The protein component of ribonuclease P from Actinomycetota poses a mixed chemical problem: a binder must cover aromatic and aliphatic side chains, satisfy an exposed strand's hydrogen bonds, and accommodate surrounding arginines and lysines.

Target sequence: MPDTRRRKRGRLSRSAEFERAYRQGRSHSNRHLVVYAFARGTGEEPRLGVSVSRKVGGAVDRNRVKRLLREAYAAEVELVPAGHDVVVVARPSARELAEREGLQGVRAALRELLEKAGSR

Starting 64-residue minibinder: QSEIEEAAEEVKELAKQLPPNEELPGGITVEDAENAVEGYDEENKELMLPLFYYFLYYLKKLLQ

Co-folded model of the target and the binder:
């Protein structure tokens, strides 16, 4: 951290602005995933950031979950509000979801959260 | 980027000082924040920075 002494320019103020944007655009979660959506204001295609921690499993498990999330997102991207980008964080149970239900399960879990993000 | 890495490390340091089930606004937990900064992918990683600053803002408030 830098703290505000270094300043460069309103780092703490920027954090407060980002916090407001995330609260308005919101996080939504279920047992397997957390979705963060935030406004970018450009109207370009939404971009996806993905995070899958080691608590999901080893490298093979993590890479599988990442691939399935990207495929699911591509199939459901029309649910993302215009001018927004999305970050998805996998919770540890996402490995079990991917193993048991594959793309269809991951897609359903993601769709649930994207529908909530779009309706608000 | 080094700003993203710096923010991620700070989130980890702060999260270790809190119970993992303690909640941030929005119904997520300290553990969710820690997981997010530990597992982010290089593709589109710049999208993580606003989220990491959101985490830092609230983790610091919880530690006051």
């Amino acid at each position: 951290m830098p703290d505000t002494r270094r300043r460069k320019r309103g780092r703490l103020s920027r954090s407060a602005e980002f916090e407001r944007a995330y609260r308005q655009g919101r996080s939504h979660s279920n047992r397997h995933l957390v979705v963060y959506a935030f406004a970018r204001g450009t109207g370009e295609e939404p971009r996806l950031g993905v995070s899958v921690s080691r608590k999901v499993g080893g490298a093979v498990d993590r890479n599988r979950v990442k691939r399935l999330l990207r495929e699911a997102y591509a199939a459901e991207v029309e649910l993302v509000p215009a001018g927004h980008d999305v970050v998805v964080v996998a919770r540890p149970s996402a490995r079990e979801l991917a193993e048991r239900e594959g793309l269809q399960g991951v897609r359903a879990a993601l769709r649930e959260l994207l529908e909530k993000a779009g309706s608000r | 980027q080094s700003e993203i890495e710096e923010a991620a490390e700070e989130v980890k340091e702060l999260a270790k000082q809190l119970p993992p089930n303690e909640e941030l606004p929005g119904g997520i937990t300290v553990e969710d924040a820690e997981n997010a900064v530990e597992g982010y992918d290089e593709e589109n990683k710049e999208l993580m920075l606003p989220l990491f600053y959101y985490f830092l803002y609230y983790l610091k408030k919880l530690l006051q």

All structures and binding effects here are computed rather than measured. Each round is compared with the reference, the best design so far. Residues belong to the binder unless marked as the target's.

## Round 1: Position 10

Is Glu10→Met favourable or unfavourable for binding?

Result: Neither; it is predicted to be neutral. This helix 1 position makes no steady target contact with either side chain, which may explain the indifference. The starting design remains the reference.

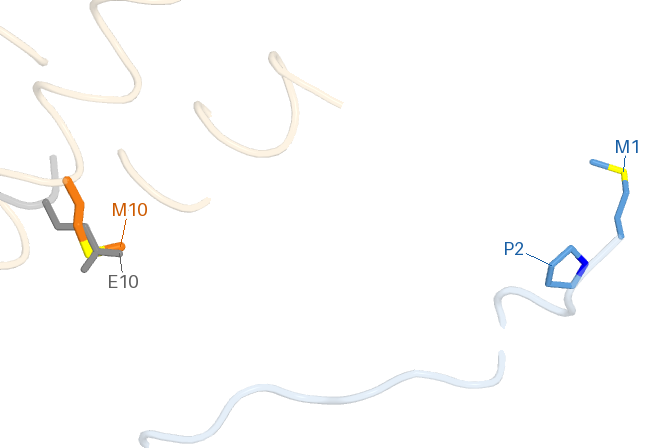
Glu10→Met, with the old side chain gray, the new one orange, and target Met1 and Pro2 blue. Throughout, dashed lines are the polar contacts of just the one model drawn; the description keeps to bonds found in a majority of the models.

## Round 2: Positions 35 and 47

Do Asn35→Asp and Leu47→Glu bring about stronger binding?

Result: No, predicted binding weakens, and both are dropped. In helix 2, Asp35 trades packing against target Ser53 for a salt bridge to target Lys55. In helix 3, Glu47 still meets target Arg47 and Leu48 but loses target Asp85. A carboxylate may be unwelcome near that acid, though neither swap is tested alone.

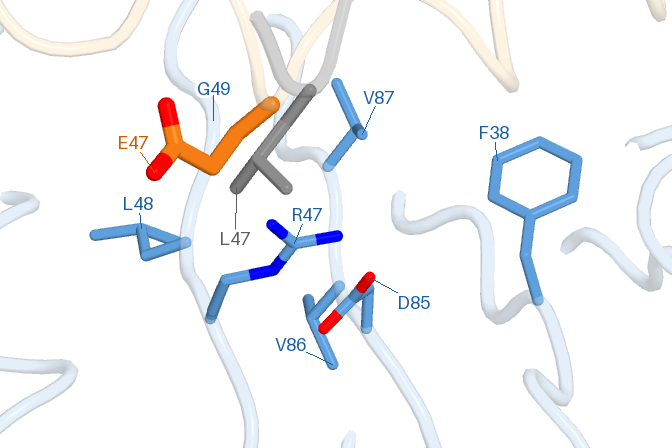
Leu47→Glu with target Arg47, Leu48, Asp85 and Val87.

## Round 3: Position 36

Does Ala36→Gly damage the interface?

Result: Yes, modelled binding suffers greatly. Ala36 in helix 2 rests against target Val89 and hydrogen-bonds through its backbone to target Ser51. Glycine keeps neither contact, and the binder shifts. The methyl group probably helps seat the helix, and alanine stays.

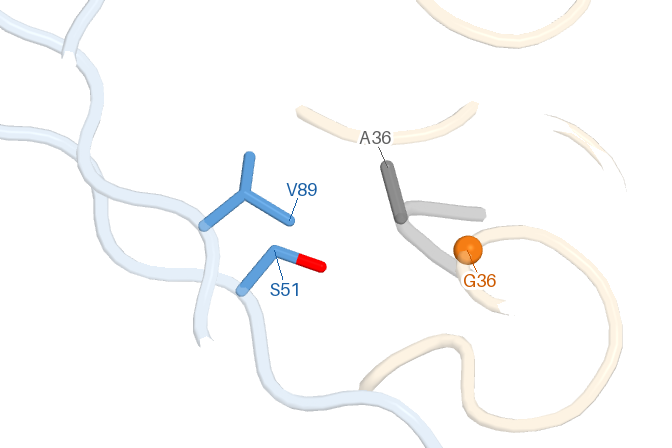
Ala36→Gly with target Ser51 and Val89.

## Round 4: Position 50

Is binding lost with Pro50→Gln?

Result: No, a gain is predicted, and this variant becomes the reference. Proline touches target Phe18 and Tyr22, whereas glutamine reaches target Phe18, Ala21 and Phe38. Nearby Leu47 and Tyr54 also pack more extensively, although Asp41 loses its salt bridge to target Lys66. Replacing the rigid proline may let helix 3 settle against the target's sheet.

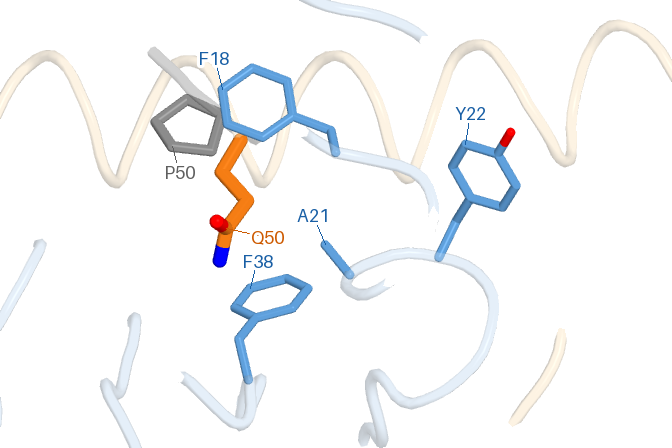
Pro50→Gln with target Phe18, Ala21, Tyr22 and Phe38.

## Round 5: Positions 38 and 39

Does the variant with Glu38→Val and Gly39→Asp enhance binding?

Result: No, it reduces predicted binding and is set aside. In helix 2, Val38 replaces a salt bridge to target Arg54 with packing. Asp39 pairs with target Arg62 and Lys66, but the backbones at 39 and 40 lose their hydrogen bonds to target Ser51. The new charge pairs apparently cannot cover these losses.

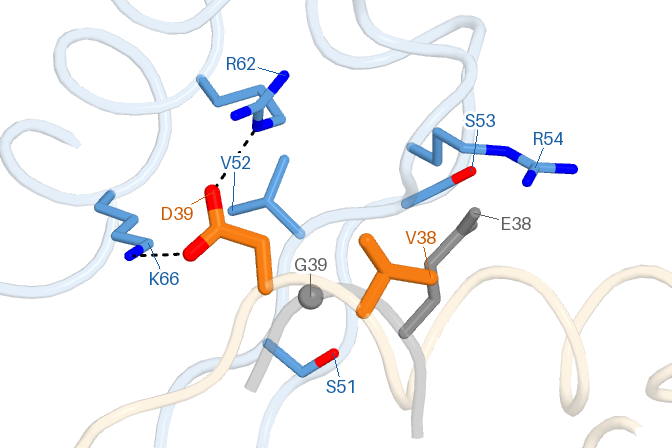
Glu38→Val and Gly39→Asp with target Ser51, Arg54, Arg62 and Lys66.

## Round 6: Position 39

Is Gly39→Ala an upgrade over the reference?

Result: No, it is a predicted downgrade, so glycine stays. Alanine preserves the backbone bonds to target Ser51 and Val52 and adds contact with target Ser53, but neighbouring Tyr40 loses its bond to target Ser51. Even a methyl seems to disturb this close backbone approach.

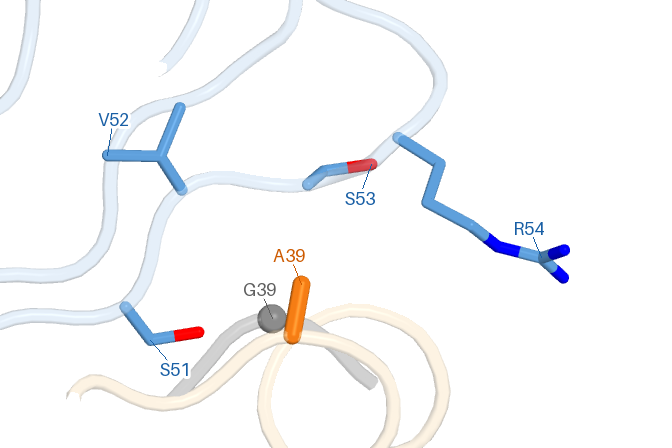
Gly39→Ala with target Ser51, Val52 and Ser53.

## Round 7: Positions 38 and 46

Are Glu38→Ile and Glu46→Gln together favourable or unfavourable?

Result: Strongly unfavourable for predicted binding; neither is kept. Ile38 lies against target Arg54 without the former salt bridge. Gln46 in helix 3 gives up its bridge to target Arg14 and only grazes target Arg47. Losing these attractions probably outweighs any relief from repulsion by target Glu17.

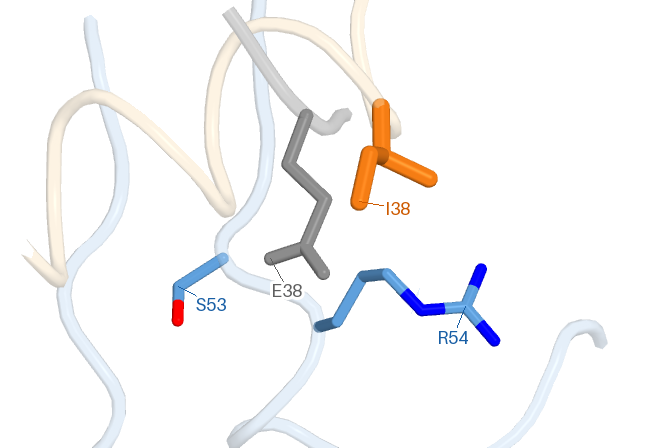
Glu38→Ile with target Ser53 and Arg54.

## Round 8: Positions 32 and 54

Do Asp32→Trp and Tyr54→Asp give stronger binding than the reference?

Result: No, computed binding weakens sharply, and both are discarded. Trp32 in helix 2 exchanges a salt bridge to target Arg91 for contact with target Val34 and Val89. Asp54 in helix 3 pairs with target Arg23, abandoning target Tyr22, Gly25, Tyr36 and Phe38. The binder shifts, and either swap could be responsible.

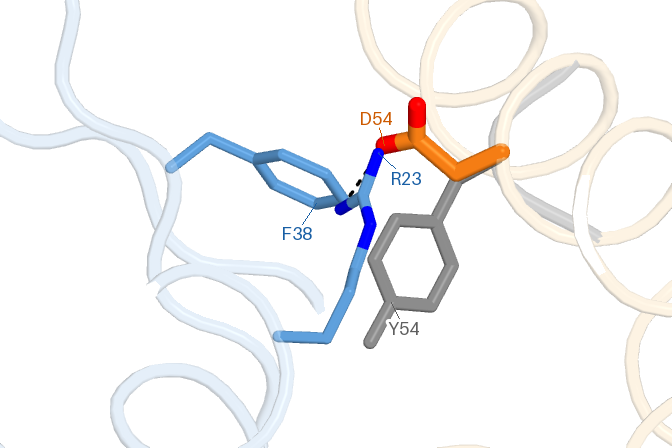
Tyr54→Asp with target Arg23 and Phe38, the old binder overlaid on the new pose.

## Round 9: Position 6

Does Glu6→Arg harm the interface?

Result: No, binding is expected to hold, and the reference stands. Glu6 in helix 1 pairs with target Arg11, while arginine finds no lasting partner. That salt bridge appears dispensable.

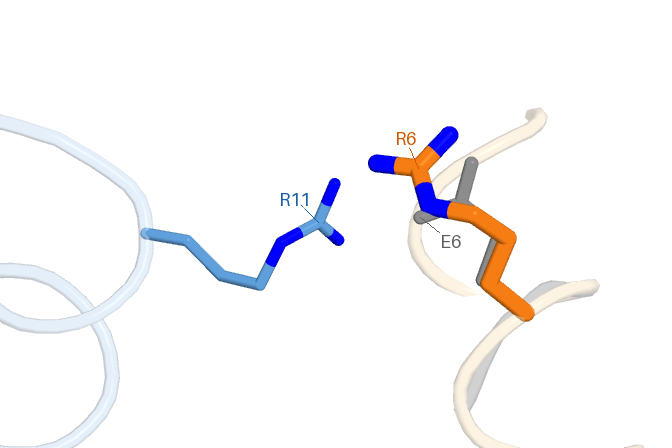
Glu6→Arg with target Arg11.

## Round 10: Position 58

Is binding lost with Tyr58→Trp?

Result: No, it is preserved in the prediction. Tyr58 in helix 3 hydrogen-bonds to the backbone of target Tyr22, a residue that tryptophan merely brushes. The bond seems to contribute little, and the reference is unchanged.

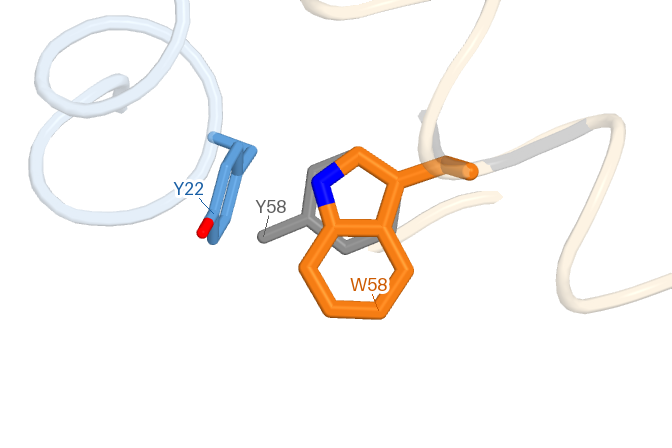
Tyr58→Trp with target Tyr22.

## Round 11: Positions 28 and 55

Does combining Ile28→Val with Phe55→Tyr enhance binding?

Result: Yes, it enhances predicted binding, and both swaps enter the reference. The smaller Val28 in strand 2 lets go of target Val34 but retains target Tyr36. Tyr55 in helix 3 keeps its ring against that same tyrosine and adds a hydrogen bond to it. The bond may help, but the credit belongs to the pair.

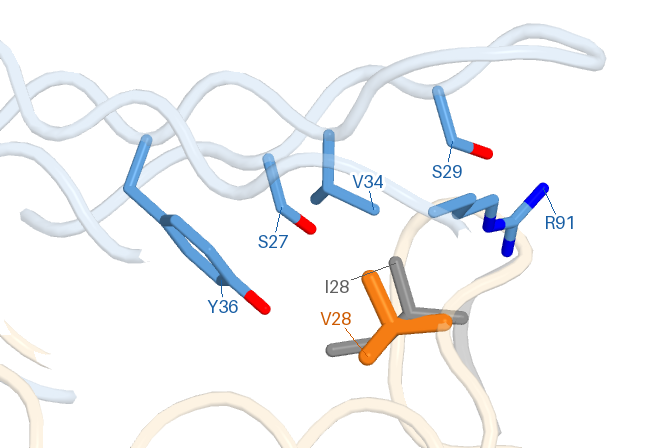
Ile28→Val with target Val34 and Tyr36.

## Round 12: Positions 35 and 49

Are Asn35→Asp and Leu49→Asp an upgrade?

Result: No, they are a modelled downgrade and are dropped. Asp35 keeps its packing and adds a salt bridge to target Lys55. Asp49 in helix 3 pairs with target Arg14, which leucine hardly reached. Meanwhile, Glu38 trades its bridge to target Arg54 for a backbone hydrogen bond. Extra charge pairs may not repay the cost of stripping water from them.

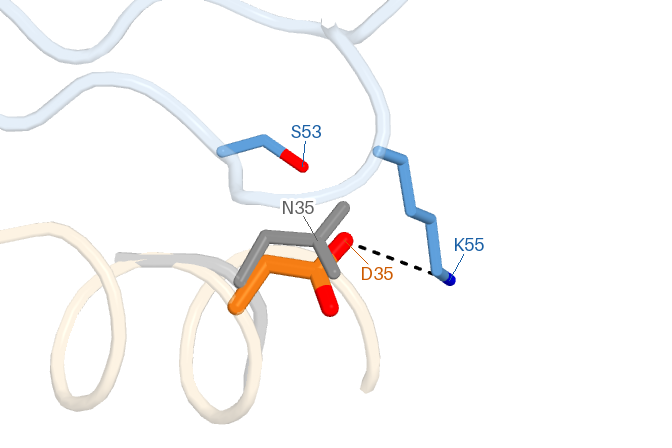
Asn35→Asp with target Ser53 and Lys55.

## Round 13: Position 41

Is Asp41→Ile favourable or unfavourable for binding?

Result: Neither; the prediction looks neutral, and aspartate stays. This loop position exchanges a salt bridge to target Arg70 for packing against target Val50 and Lys66. Its backbone bond to target Val50 survives and may matter more than the side chain.

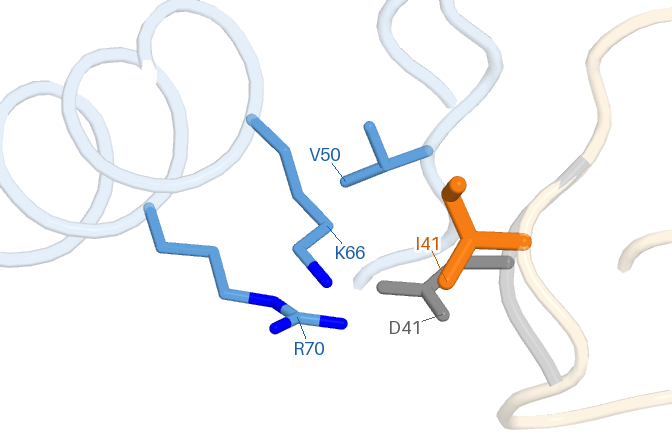
Asp41→Ile with target Val50, Lys66 and Arg70.

## Round 14: Positions 50 and 58

Do Gln50→Arg and Tyr58→His strengthen binding?

Result: No; predicted binding roughly matches the reference, which stands. Arg50 retains target Ala21 and Phe38 and pairs with target Asp85, but approaches the positive target Arg47. Attraction and repulsion may cancel. His58 makes fuller contact with target Tyr22, without evident benefit.

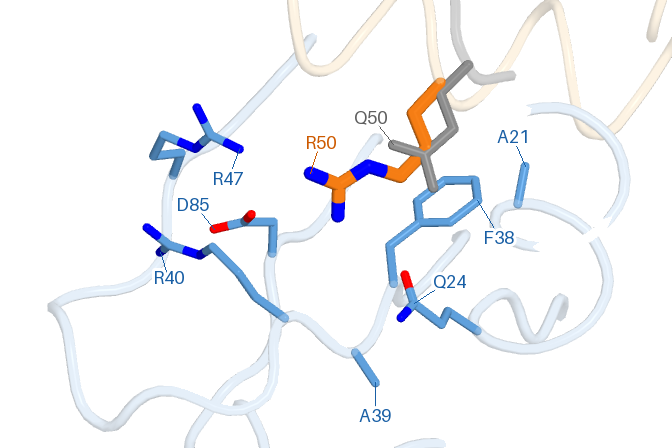
Gln50→Arg with target Ala21, Phe38, Arg47 and Asp85.

## Round 15: Positions 36 and 54

Do Ala36→Ser and Tyr54→Phe damage the interface?

Result: Yes, binding is expected to suffer, so neither is kept. Serine retains alanine's contacts, but Gly39 loses its bond to target Ser51. Phe54 keeps its aromatic partners while losing target Gly25. Either the added hydroxyl at 36 or the missing one at 54 could be to blame.

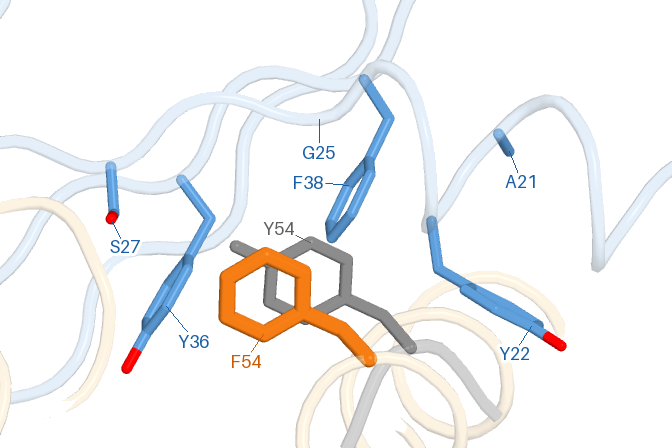
Tyr54→Phe with target Tyr22, Gly25, Tyr36 and Phe38.

## Round 16: Positions 50 and 55

Is binding lost with Gln50→Asp and Tyr55→Ile?

Result: No, computed binding is preserved, and the reference stays. Asp50 leaves target Ala21 and Phe38 to pair with target Arg40. Ile55 loses the hydrogen bond and most packing with target Tyr36. New backbone bonds from Gly26 and Gly27 to target Ser29 may compensate.

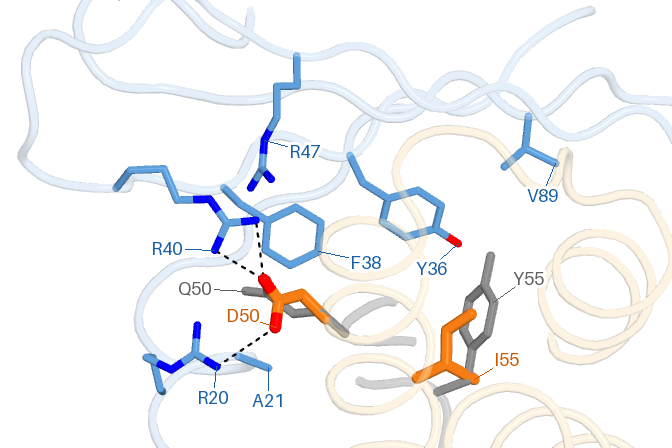
Gln50→Asp and Tyr55→Ile with target Ala21, Tyr36, Phe38 and Arg40.

## Round 17: Positions 3 and 45

Does the variant with Glu3→Ala and Lys45→Ala enhance binding?

Result: No, predicted binding is essentially unaltered, and neither is adopted. Ala3 in helix 1 loses a salt bridge to target Arg14 and just skims target Arg11. Position 45 in helix 3 has no steady partner before or after. Both seem peripheral.

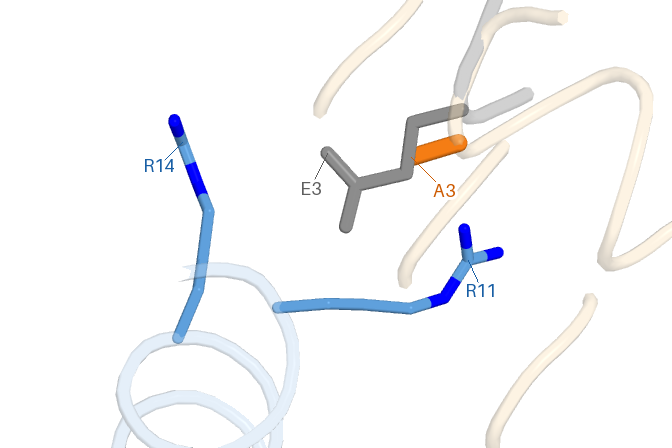
Glu3→Ala with target Arg11 and Arg14.

## Round 18: Positions 31 and 46

Are Glu31→Tyr and Glu46→Gln an upgrade?

Result: No, they are a large predicted downgrade and are rejected. In the reference, Glu31 in helix 2 pairs with target Lys55, and Glu46 with target Arg14. Removing these charges plausibly loosens the binder, but the variant cannot be placed reliably, so its contacts are unknown.

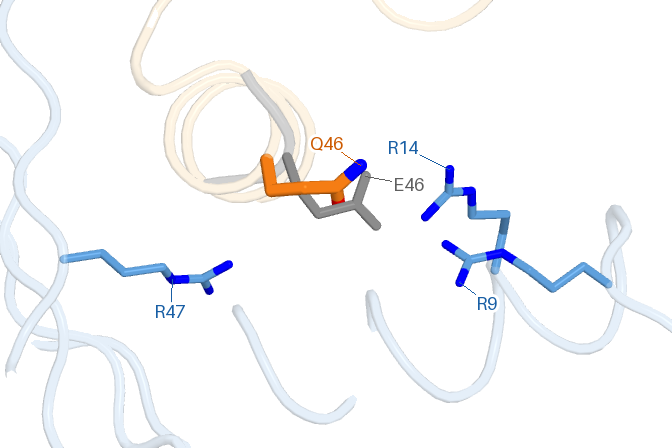
Glu46→Gln with target Arg9, Arg14 and Arg47, the variant overlaid on the reference pose.

## Round 19: Position 36

Is Ala36→Asn favourable or unfavourable for binding?

Result: Strongly unfavourable in the prediction, so alanine stays. Asparagine still contacts target Ser51 and Val89, but Gly39 and Tyr40 lose their backbone bonds to target Ser51, and Asn35 leaves target Ser53. The larger, polar side chain probably pushes its neighbours off the target's strand.

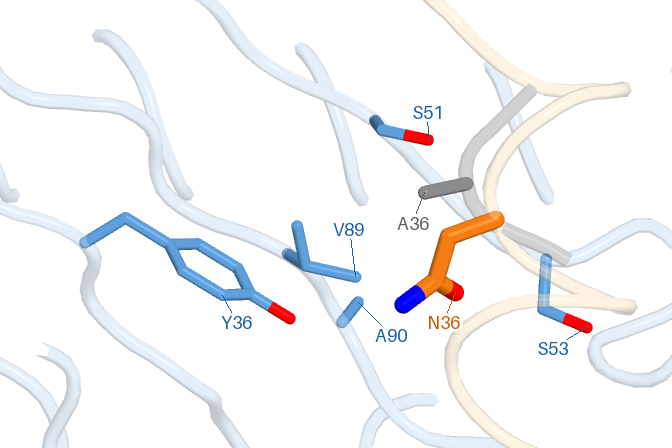
Ala36→Asn with target Ser51, Ser53 and Val89.

## What this target wants

The best design carries Ile28→Val, Pro50→Gln and Phe55→Tyr. It is predicted to bind better than the start, with a confidently modelled interface.

Final sequence: QSEIEEAAEEVKELAKQLPPNEELPGGVTVEDAENAVEGYDEENKELMLQLFYYYLYYLKKLLQ

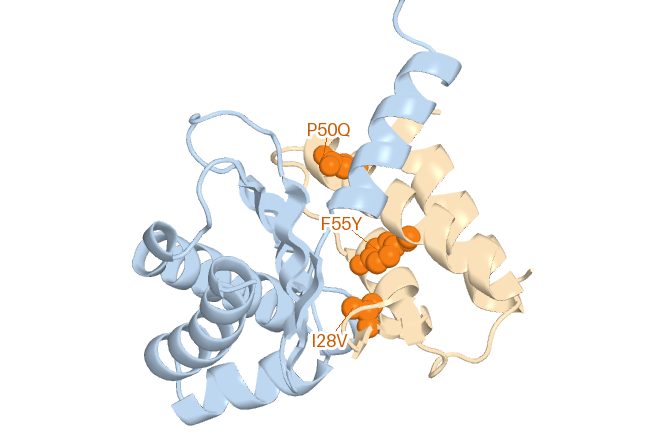
The final complex, with the target pale blue, the binder pale orange and the changed side chains as orange spheres.

The predictions favour a close backbone fit along target Val50, Ser51 and Val52. The clearest evidence supports alanine at 36, where both smaller and larger residues fare badly, and glycine at 39, where even alanine costs something.

Over the target's sheet and aromatic patch, the favoured design places hydrophobic Leu47, Met48 and Leu51 alongside Tyr54. Variants with an acid at 47 or 54 fare worse, though each carries another swap. Glutamine is preferred to proline at 50, and Val28 with Tyr55 helps as a pair, but 50 and 55 tolerate some alternatives.

Around the basic rim, the predictions favour keeping Glu31, Asp32, Glu38 and Glu46, again on evidence from paired swaps. The acids at 3, 6 and 41 appear replaceable. They also argue against adding acids simply because the target is positive: every variant with a new aspartate at 35, 39 or 49 gains a salt bridge yet loses predicted binding.